Interviewer: The target is the glycosyltransferase subfamily 4-like N-terminal domain-containing protein from Bacteroides xylanisolvens.

Target sequence: MNILFLMKYYSLGGVEMVTNVLASRFLDNGCRVSIVSFIEPSNEILCRKDSRIIYYLLSGFNTSKKNIDQLRNILIEEKIDIVINQWGLPYVPIYVLKKASKGLSLKNIFSSS

Starting minibinder: SRRRRVARFARLLLREVREAAEDLRDRPRVPRSALRYARALLALVRGALPEIAADPDDPEGREIVREFRRAEREVERIARRSQ

Predicted complex (target, then binder):
């Protein structure tokens, strides 16, 4: 099973720490894990992440065609089955994911906690 | 199918919640980080339930919903003990 975490930021924070723990548990269970953020990550979290995680950076926190195309290419290349959206209702990630995933048979799951 | 993949994902998460709850059940003190982790797993299962429960006649979907409710109650019970 191929899992993608879609995040605004990827830095040292509570959401990012929970995401890293979840990602390592999924990897240990034979999943593949990608992390995608809109905003440039901190060096600290890149050094600390499980090395099996594949990381991608998009082109800023916006609804641009560039972001949509970049995310679509990632979804296809990594054969993503499940997208976990850690930011609930923010318009930008929802819109970009909806456009990028058009015609794909993946599931988008929002975490509300 | 997508529903089958989402069901497999939910079962993986529910196994992780069950293991986490087992580890916490007999502890005299419950770490806040461990409780937060278990709650994050339940939140993801909850987000998957609409897809899984879309067919009310599917026994697999009903079993996943029952397992979710049991896990939810156990984590709540552990949380109350840690107050």
């Amino acid at each position: 099973m191929n899992i993608l975490f879609l995040m605004k930021y990827y830095s040292l924070g509570g959401v990012e720490m929970v995401t890293n723990v979840l990602a390592s548990r999924f990897l240990d269970n034979g999943c593949r894990v990608s992390i995608v953020s809109f905003i440039e990550p901190s060096n600290e979290i890149l050094c600390r992440k499980d090395s099996r995680i594949i990381y991608y950076l998009l082109s800023g926190f916006n609804t641009s065609k560039k972001n949509i195309d970049q995310l679509r290419n990632i979804l296809i290349e990594e054969k993503i089955d499940i997208v976990i959206n850690q930011w609930g209702l923010p318009y930008v990630p929802i819109y970009v994911l909806k456009k990028a995933s058009k015609g794909l048979s993946l599931k988008n799951i929002f975490s509300s906690s | 199918s997508r529903r089958r993949r989402v069901a497999r994902f939910a079962r993986l998460l529910l196994r992780e919640v069950r293991e986490a709850a087992e580890d916490l059940r007999d502890r005299p003190r419950v770490p806040r980080s461990a409780l937060r982790y278990a709650r994050a797993l339940l939140a993801l299962v909850r987000g998957a339930l609409p897809e899984i429960a879309a067919d009310p006649d599917d026994p697999e979907g009903r079993e996943i919903v029952r397992e979710f409710r049991r896990a939810e109650r156990e984590v709540e019970r552990i949380a109350r003990r840690s107050q």

Every structure and binding effect here is computed, and none is measured.

The first variant makes R5K and Y37F. Binder Arg5 salt-bridges to target Asp81 and hydrogen-bonds to Ser105's backbone, while binder Tyr37 rests against Val21 and Leu22. Real talk, is this bad news for binding?

Designer: No, predicted binding rises, and both changes stay. Lys5 keeps the salt bridge but not the hydrogen bond, and Phe37 keeps both neighbours. Elsewhere, binder Arg2 gains target Leu106, and binder Glu19 loses its bridge to Arg25. Shedding a hydroxyl may suit the greasy patch, though either change could be responsible.

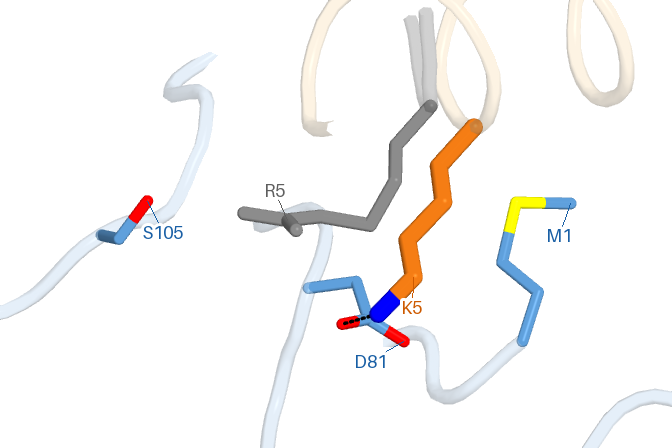
R5K near target Asp81 and Ser105, with the old side chain gray, the new one orange and target residues blue. The close-ups each come from a single predicted structure, whose polar contacts are dashed; the description keeps to bonds found in a majority of the models.

Interviewer: Any binding benefit from adding A7K and L12I? Ala7 has no lasting hold on the target, and Leu12 meets its Asn29.

Designer: Yes, a predicted benefit, and both are kept. Lys7 stays off the target, while Ile12 touches Phe26 as well as Asn29. Its branched shape may fit better, but the pairing leaves the credit open.

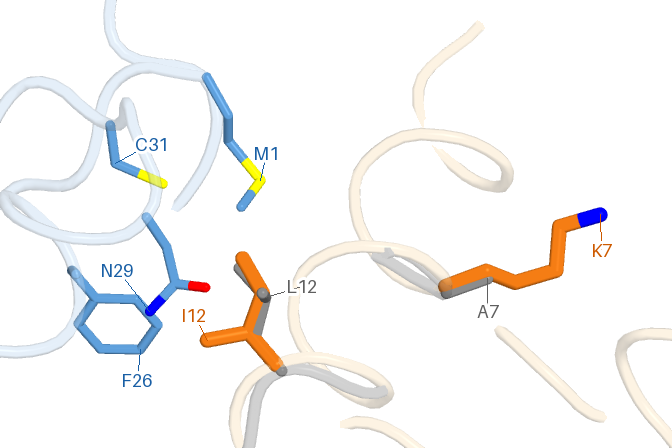
L12I and A7K, with target Phe26 and Asn29.

Interviewer: What happens to binding with V6A and F37L? Val6 leans on target Lys107, and Phe37 covers Val18, Val21 and Leu22.

Designer: It likely falls sharply against the best design so far. Ala6 lets go of Lys107, Leu37 misses Val18, and binder Arg2 no longer rests on Leu106. Both side chains shrink, probably leaving nonpolar surface uncovered.

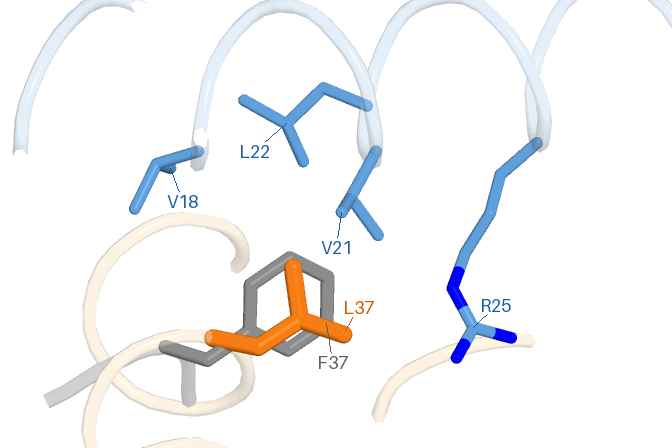
F37L beside target Val18, Val21 and Leu22.

Interviewer: Arg8 touches target Met1 and hydrogen-bonds to Asn29's backbone, and Glu16 salt-bridges to Arg25. Is R8Y with E16I an improvement or a regression?

Designer: A large predicted regression. Tyr8 preserves the old contacts, but Ile16 lies against Arg25 with no charge to offer. The lost salt bridge is the likelier cause.

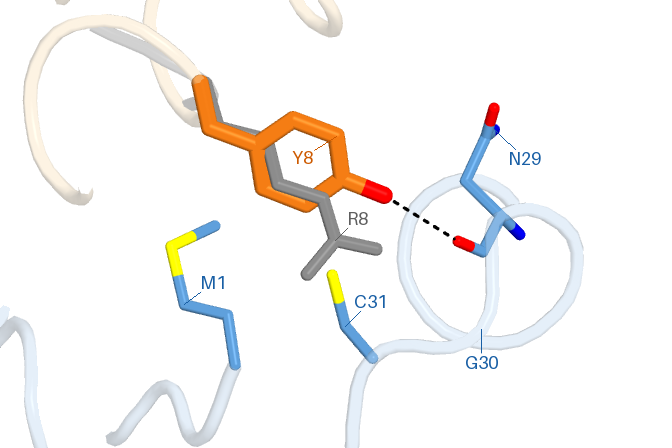
R8Y near target Met1 and Asn29.

Interviewer: Ala43 only grazes target Ser111. Is A43G bad news?

Designer: No, the prediction is neutral, and Ala43 stays. Glycine brushes Phe110 and Ser111, so the methyl group seems to contribute little.

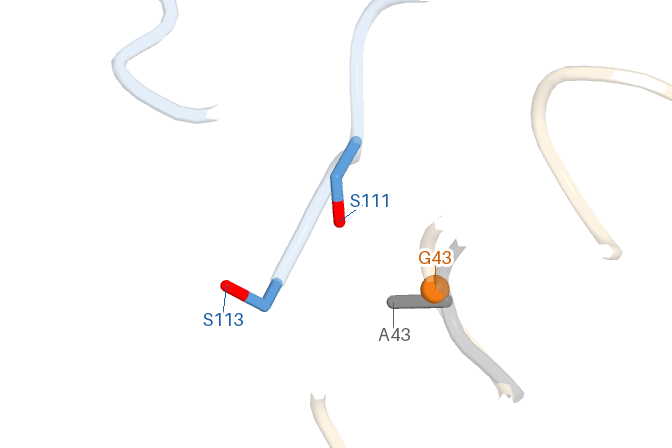
A43G near target Ser111 and Ser113.

Interviewer: Any benefit from I12W, where isoleucine sits against target Phe26 and Asn29?

Designer: None. It's a major predicted liability. Tryptophan also reaches Cys31, but binder Arg8 and Arg15 lose their hydrogen bonds to Asn29, and binder Leu44 leaves Ser111. The bulky ring probably crowds its neighbours out of position.

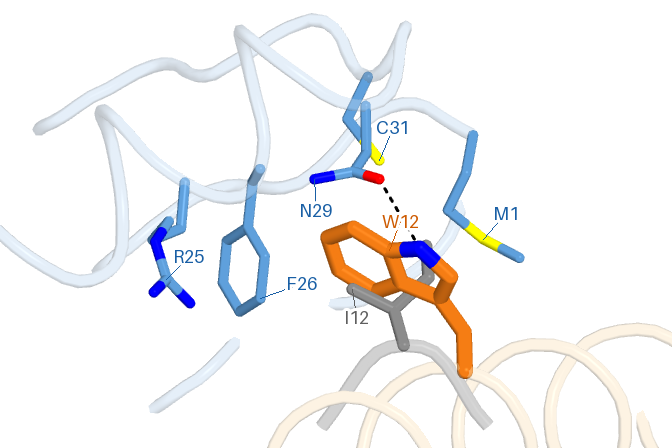
I12W among target Phe26, Asn29 and Cys31.

Interviewer: What happens with K5R and D23A? Lys5 pairs with target Asp81, and Asp23 has no regular partner on the target.

Designer: Binding likely goes down. Arg5 makes the same salt bridge and Ala23 stays clear, so the contacts don't explain it. The result fits a preference for lysine at 5, but D23A could be the cause.

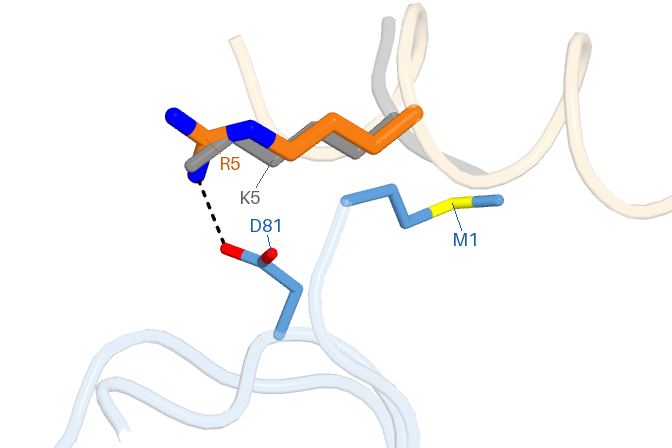
K5R near target Met1 and Asp81.

Interviewer: Phe9 nestles among target Met1, Ile3, Phe26, Ile82, Ile84 and Ile109, while Gly47 skims Ile109. Do F9M and G47R improve on the best design so far, or regress?

Designer: They regress badly in the prediction. Met9 loses Ile3 and Ile84. Arg47 lies against Ile109 and hydrogen-bonds to Ser112 and Phe110's backbone. Methionine probably fills the hydrophobic pocket less well than a ring, though arginine's bulk may hurt too.

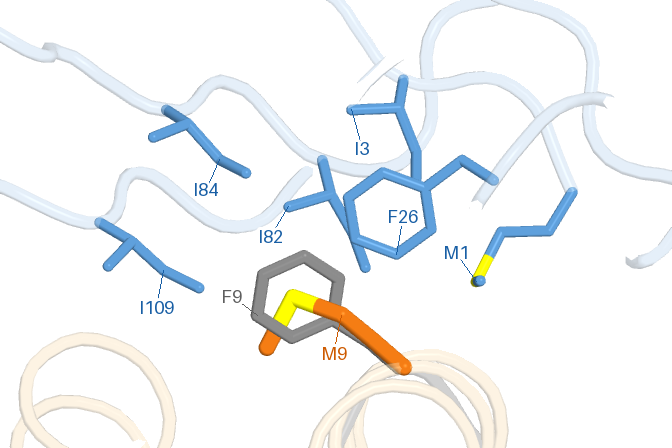
F9M among target Ile3, Phe26, Ile82, Ile84 and Ile109.

Interviewer: Is E16A with A40V bad news? Glu16 bridges to target Arg25, and Ala40 lightly touches Val18 and Ser111.

Designer: Yes, modelled binding suffers greatly. Ala16 touches Arg25 without the salt bridge, and Val40 merely brushes Val18. Binder Glu19 picks up a bridge to Arg25, but apparently can't compensate. As with E16I, removing the acid is suspect, though neither change is isolated.

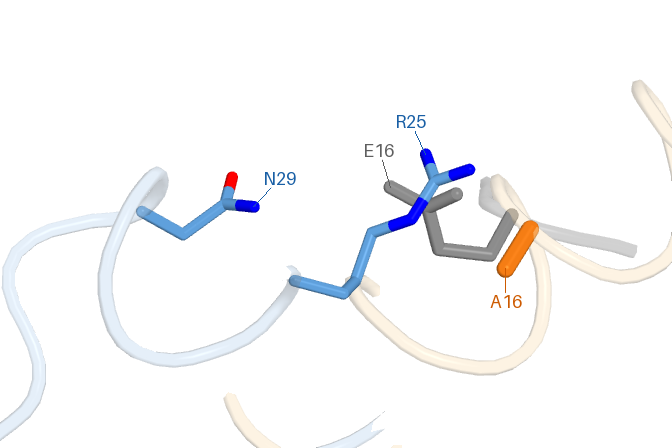
E16A near target Arg25 and Asn29.

Interviewer: Leu41 presses against target Leu22. Any benefit from L41A?

Designer: Yes, predicted binding improves, and this becomes the best design so far. Ala41 hardly reaches Leu22, but binder Arg36 now meets Val18. Removing bulk may let the second helix settle more comfortably against the target.

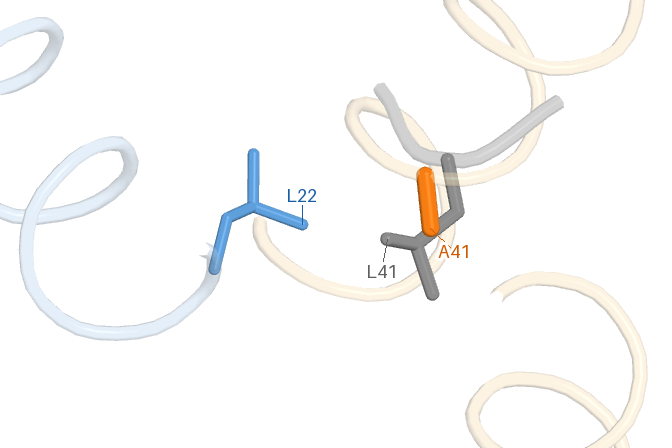
L41A beside target Leu22.

Interviewer: What happens with A20T, where alanine makes no consistent target contact?

Designer: Binding likely stays put, so Ala20 remains. Threonine doesn't engage the target either, which probably explains the indifference.

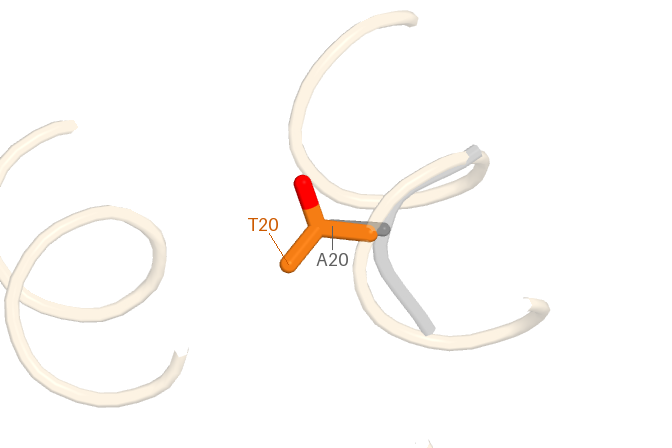
A20T, with no target residue close enough to draw.

Interviewer: Arg2 rests on target Lys107, and Ala40 grazes Val18 and Leu22. Is R2Y with A40M an improvement or a regression?

Designer: A predicted regression. Tyr2 adds Leu106, and Met40 meets Val18, Thr19, Leu22 and Gln86. Binder Arg36 also gains Gly14, and Phe37 gains Val18. The added contacts don't explain the decline. Since A40V also appears in a losing pair, position 40 may prefer to stay small.

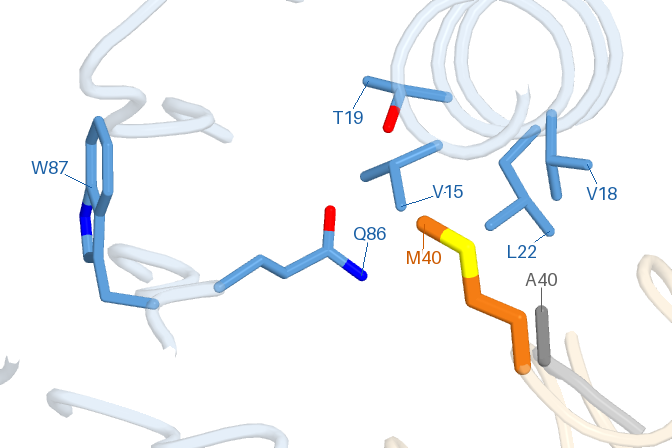
A40M near target Val18, Thr19, Leu22 and Gln86.

Interviewer: Is A43G bad news now that Ala41 is in place? Ala43 still skims target Ser111.

Designer: No, it's neutral again in the prediction, and isn't adopted. Gly43 just brushes Ser112, suggesting this position remains peripheral.

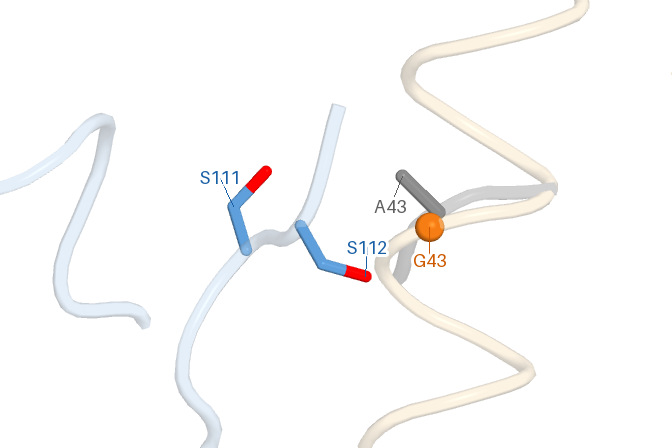
A43G near target Ser111 and Ser112.

Interviewer: Any benefit from A48F? Ala48 makes glancing contact with target Ile109.

Designer: None. It's a severe predicted liability. The variant can't be placed reliably on the target, so its contacts are unknown. The ring may simply lack room.

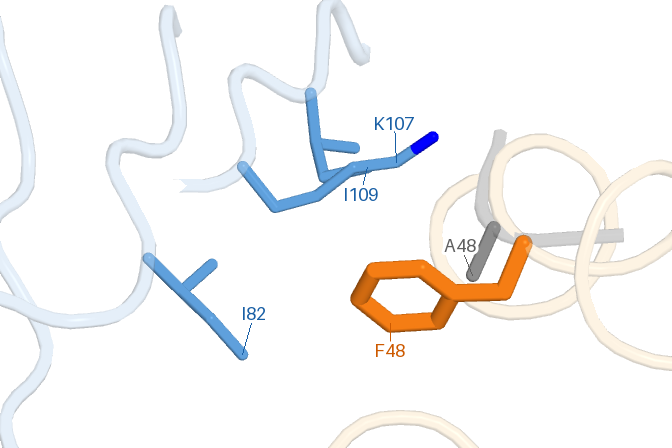
A48F near target Ile82, Lys107 and Ile109.

Interviewer: What happens with I12Q, where isoleucine still meets target Phe26 and Asn29?

Designer: Binding likely drops. Glutamine keeps both neighbours and hydrogen-bonds to Arg25's backbone, but binder Arg8 and Arg15 again lose their bonds to Asn29. A compact hydrophobic residue seems to support that arrangement better.

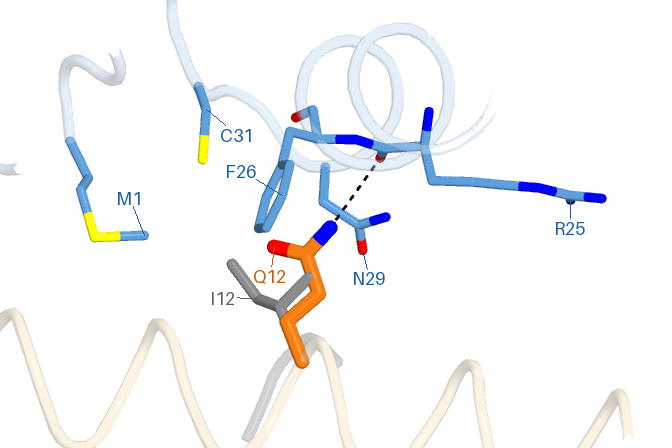
I12Q near target Arg25, Phe26 and Asn29.

Interviewer: Is I12S with F37Y an improvement or a regression? Ile12 has those same partners, and Phe37 lies against target Val21, Leu22 and Arg25.

Designer: A steep predicted regression. Ser12 scarcely reaches Phe26, the Arg8 and Arg15 bonds to Asn29 disappear, and Tyr37 loses Arg25. Serine is probably too small and polar, and tyrosine's hydroxyl may add to the cost.

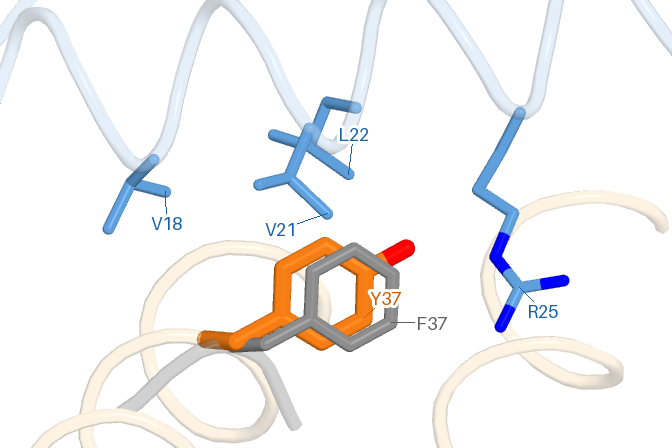
F37Y beside target Val21, Leu22 and Arg25.

Interviewer: Which design comes out best overall?

Designer: The one carrying R5K, A7K, L12I, Y37F and L41A. It's predicted to bind far better than the start, with a confidently modelled interface.

Final sequence: SRRRKVKRFARILLREVREAAEDLRDRPRVPRSALRFARAALALVRGALPEIAADPDDPEGREIVREFRRAEREVERIARRSQ

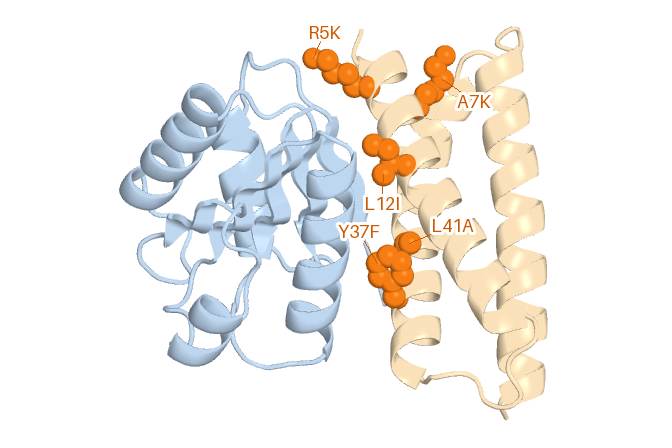
The final complex, with the target pale blue, the binder pale orange and side chains that differ from the start as orange spheres.

Interviewer: So what does this target want from a binder?

Designer: The predictions favor a hydrophobic core ringed by polar partners. Binder Phe9 fills the pocket around target Phe26, Ile82 and Ile84, supported by Leu13 and Leu44, which no variant changes. Phe37 covers target Val21 and Leu22, and Val6 leans on Lys107. Position 12 suits a compact hydrophobe such as isoleucine, which leaves binder Arg8 and Arg15 bonded to target Asn29.

Around the edge, they favor matched charges: binder Lys5 with target Asp81, Glu16 with Arg25, and the unvaried Glu51 with Lys107. Positions 41 and 48, and perhaps 40, do best small, while 20 and 43 tolerate the modest swaps tried.

Avoid very bulky or polar residues at 12 and a large ring at 48. On the weaker evidence of paired changes, also avoid removing the acid at 16 or the rings at 9 and 37. Extra contacts alone don't make a better predicted binder, especially when they displace existing hydrogen bonds.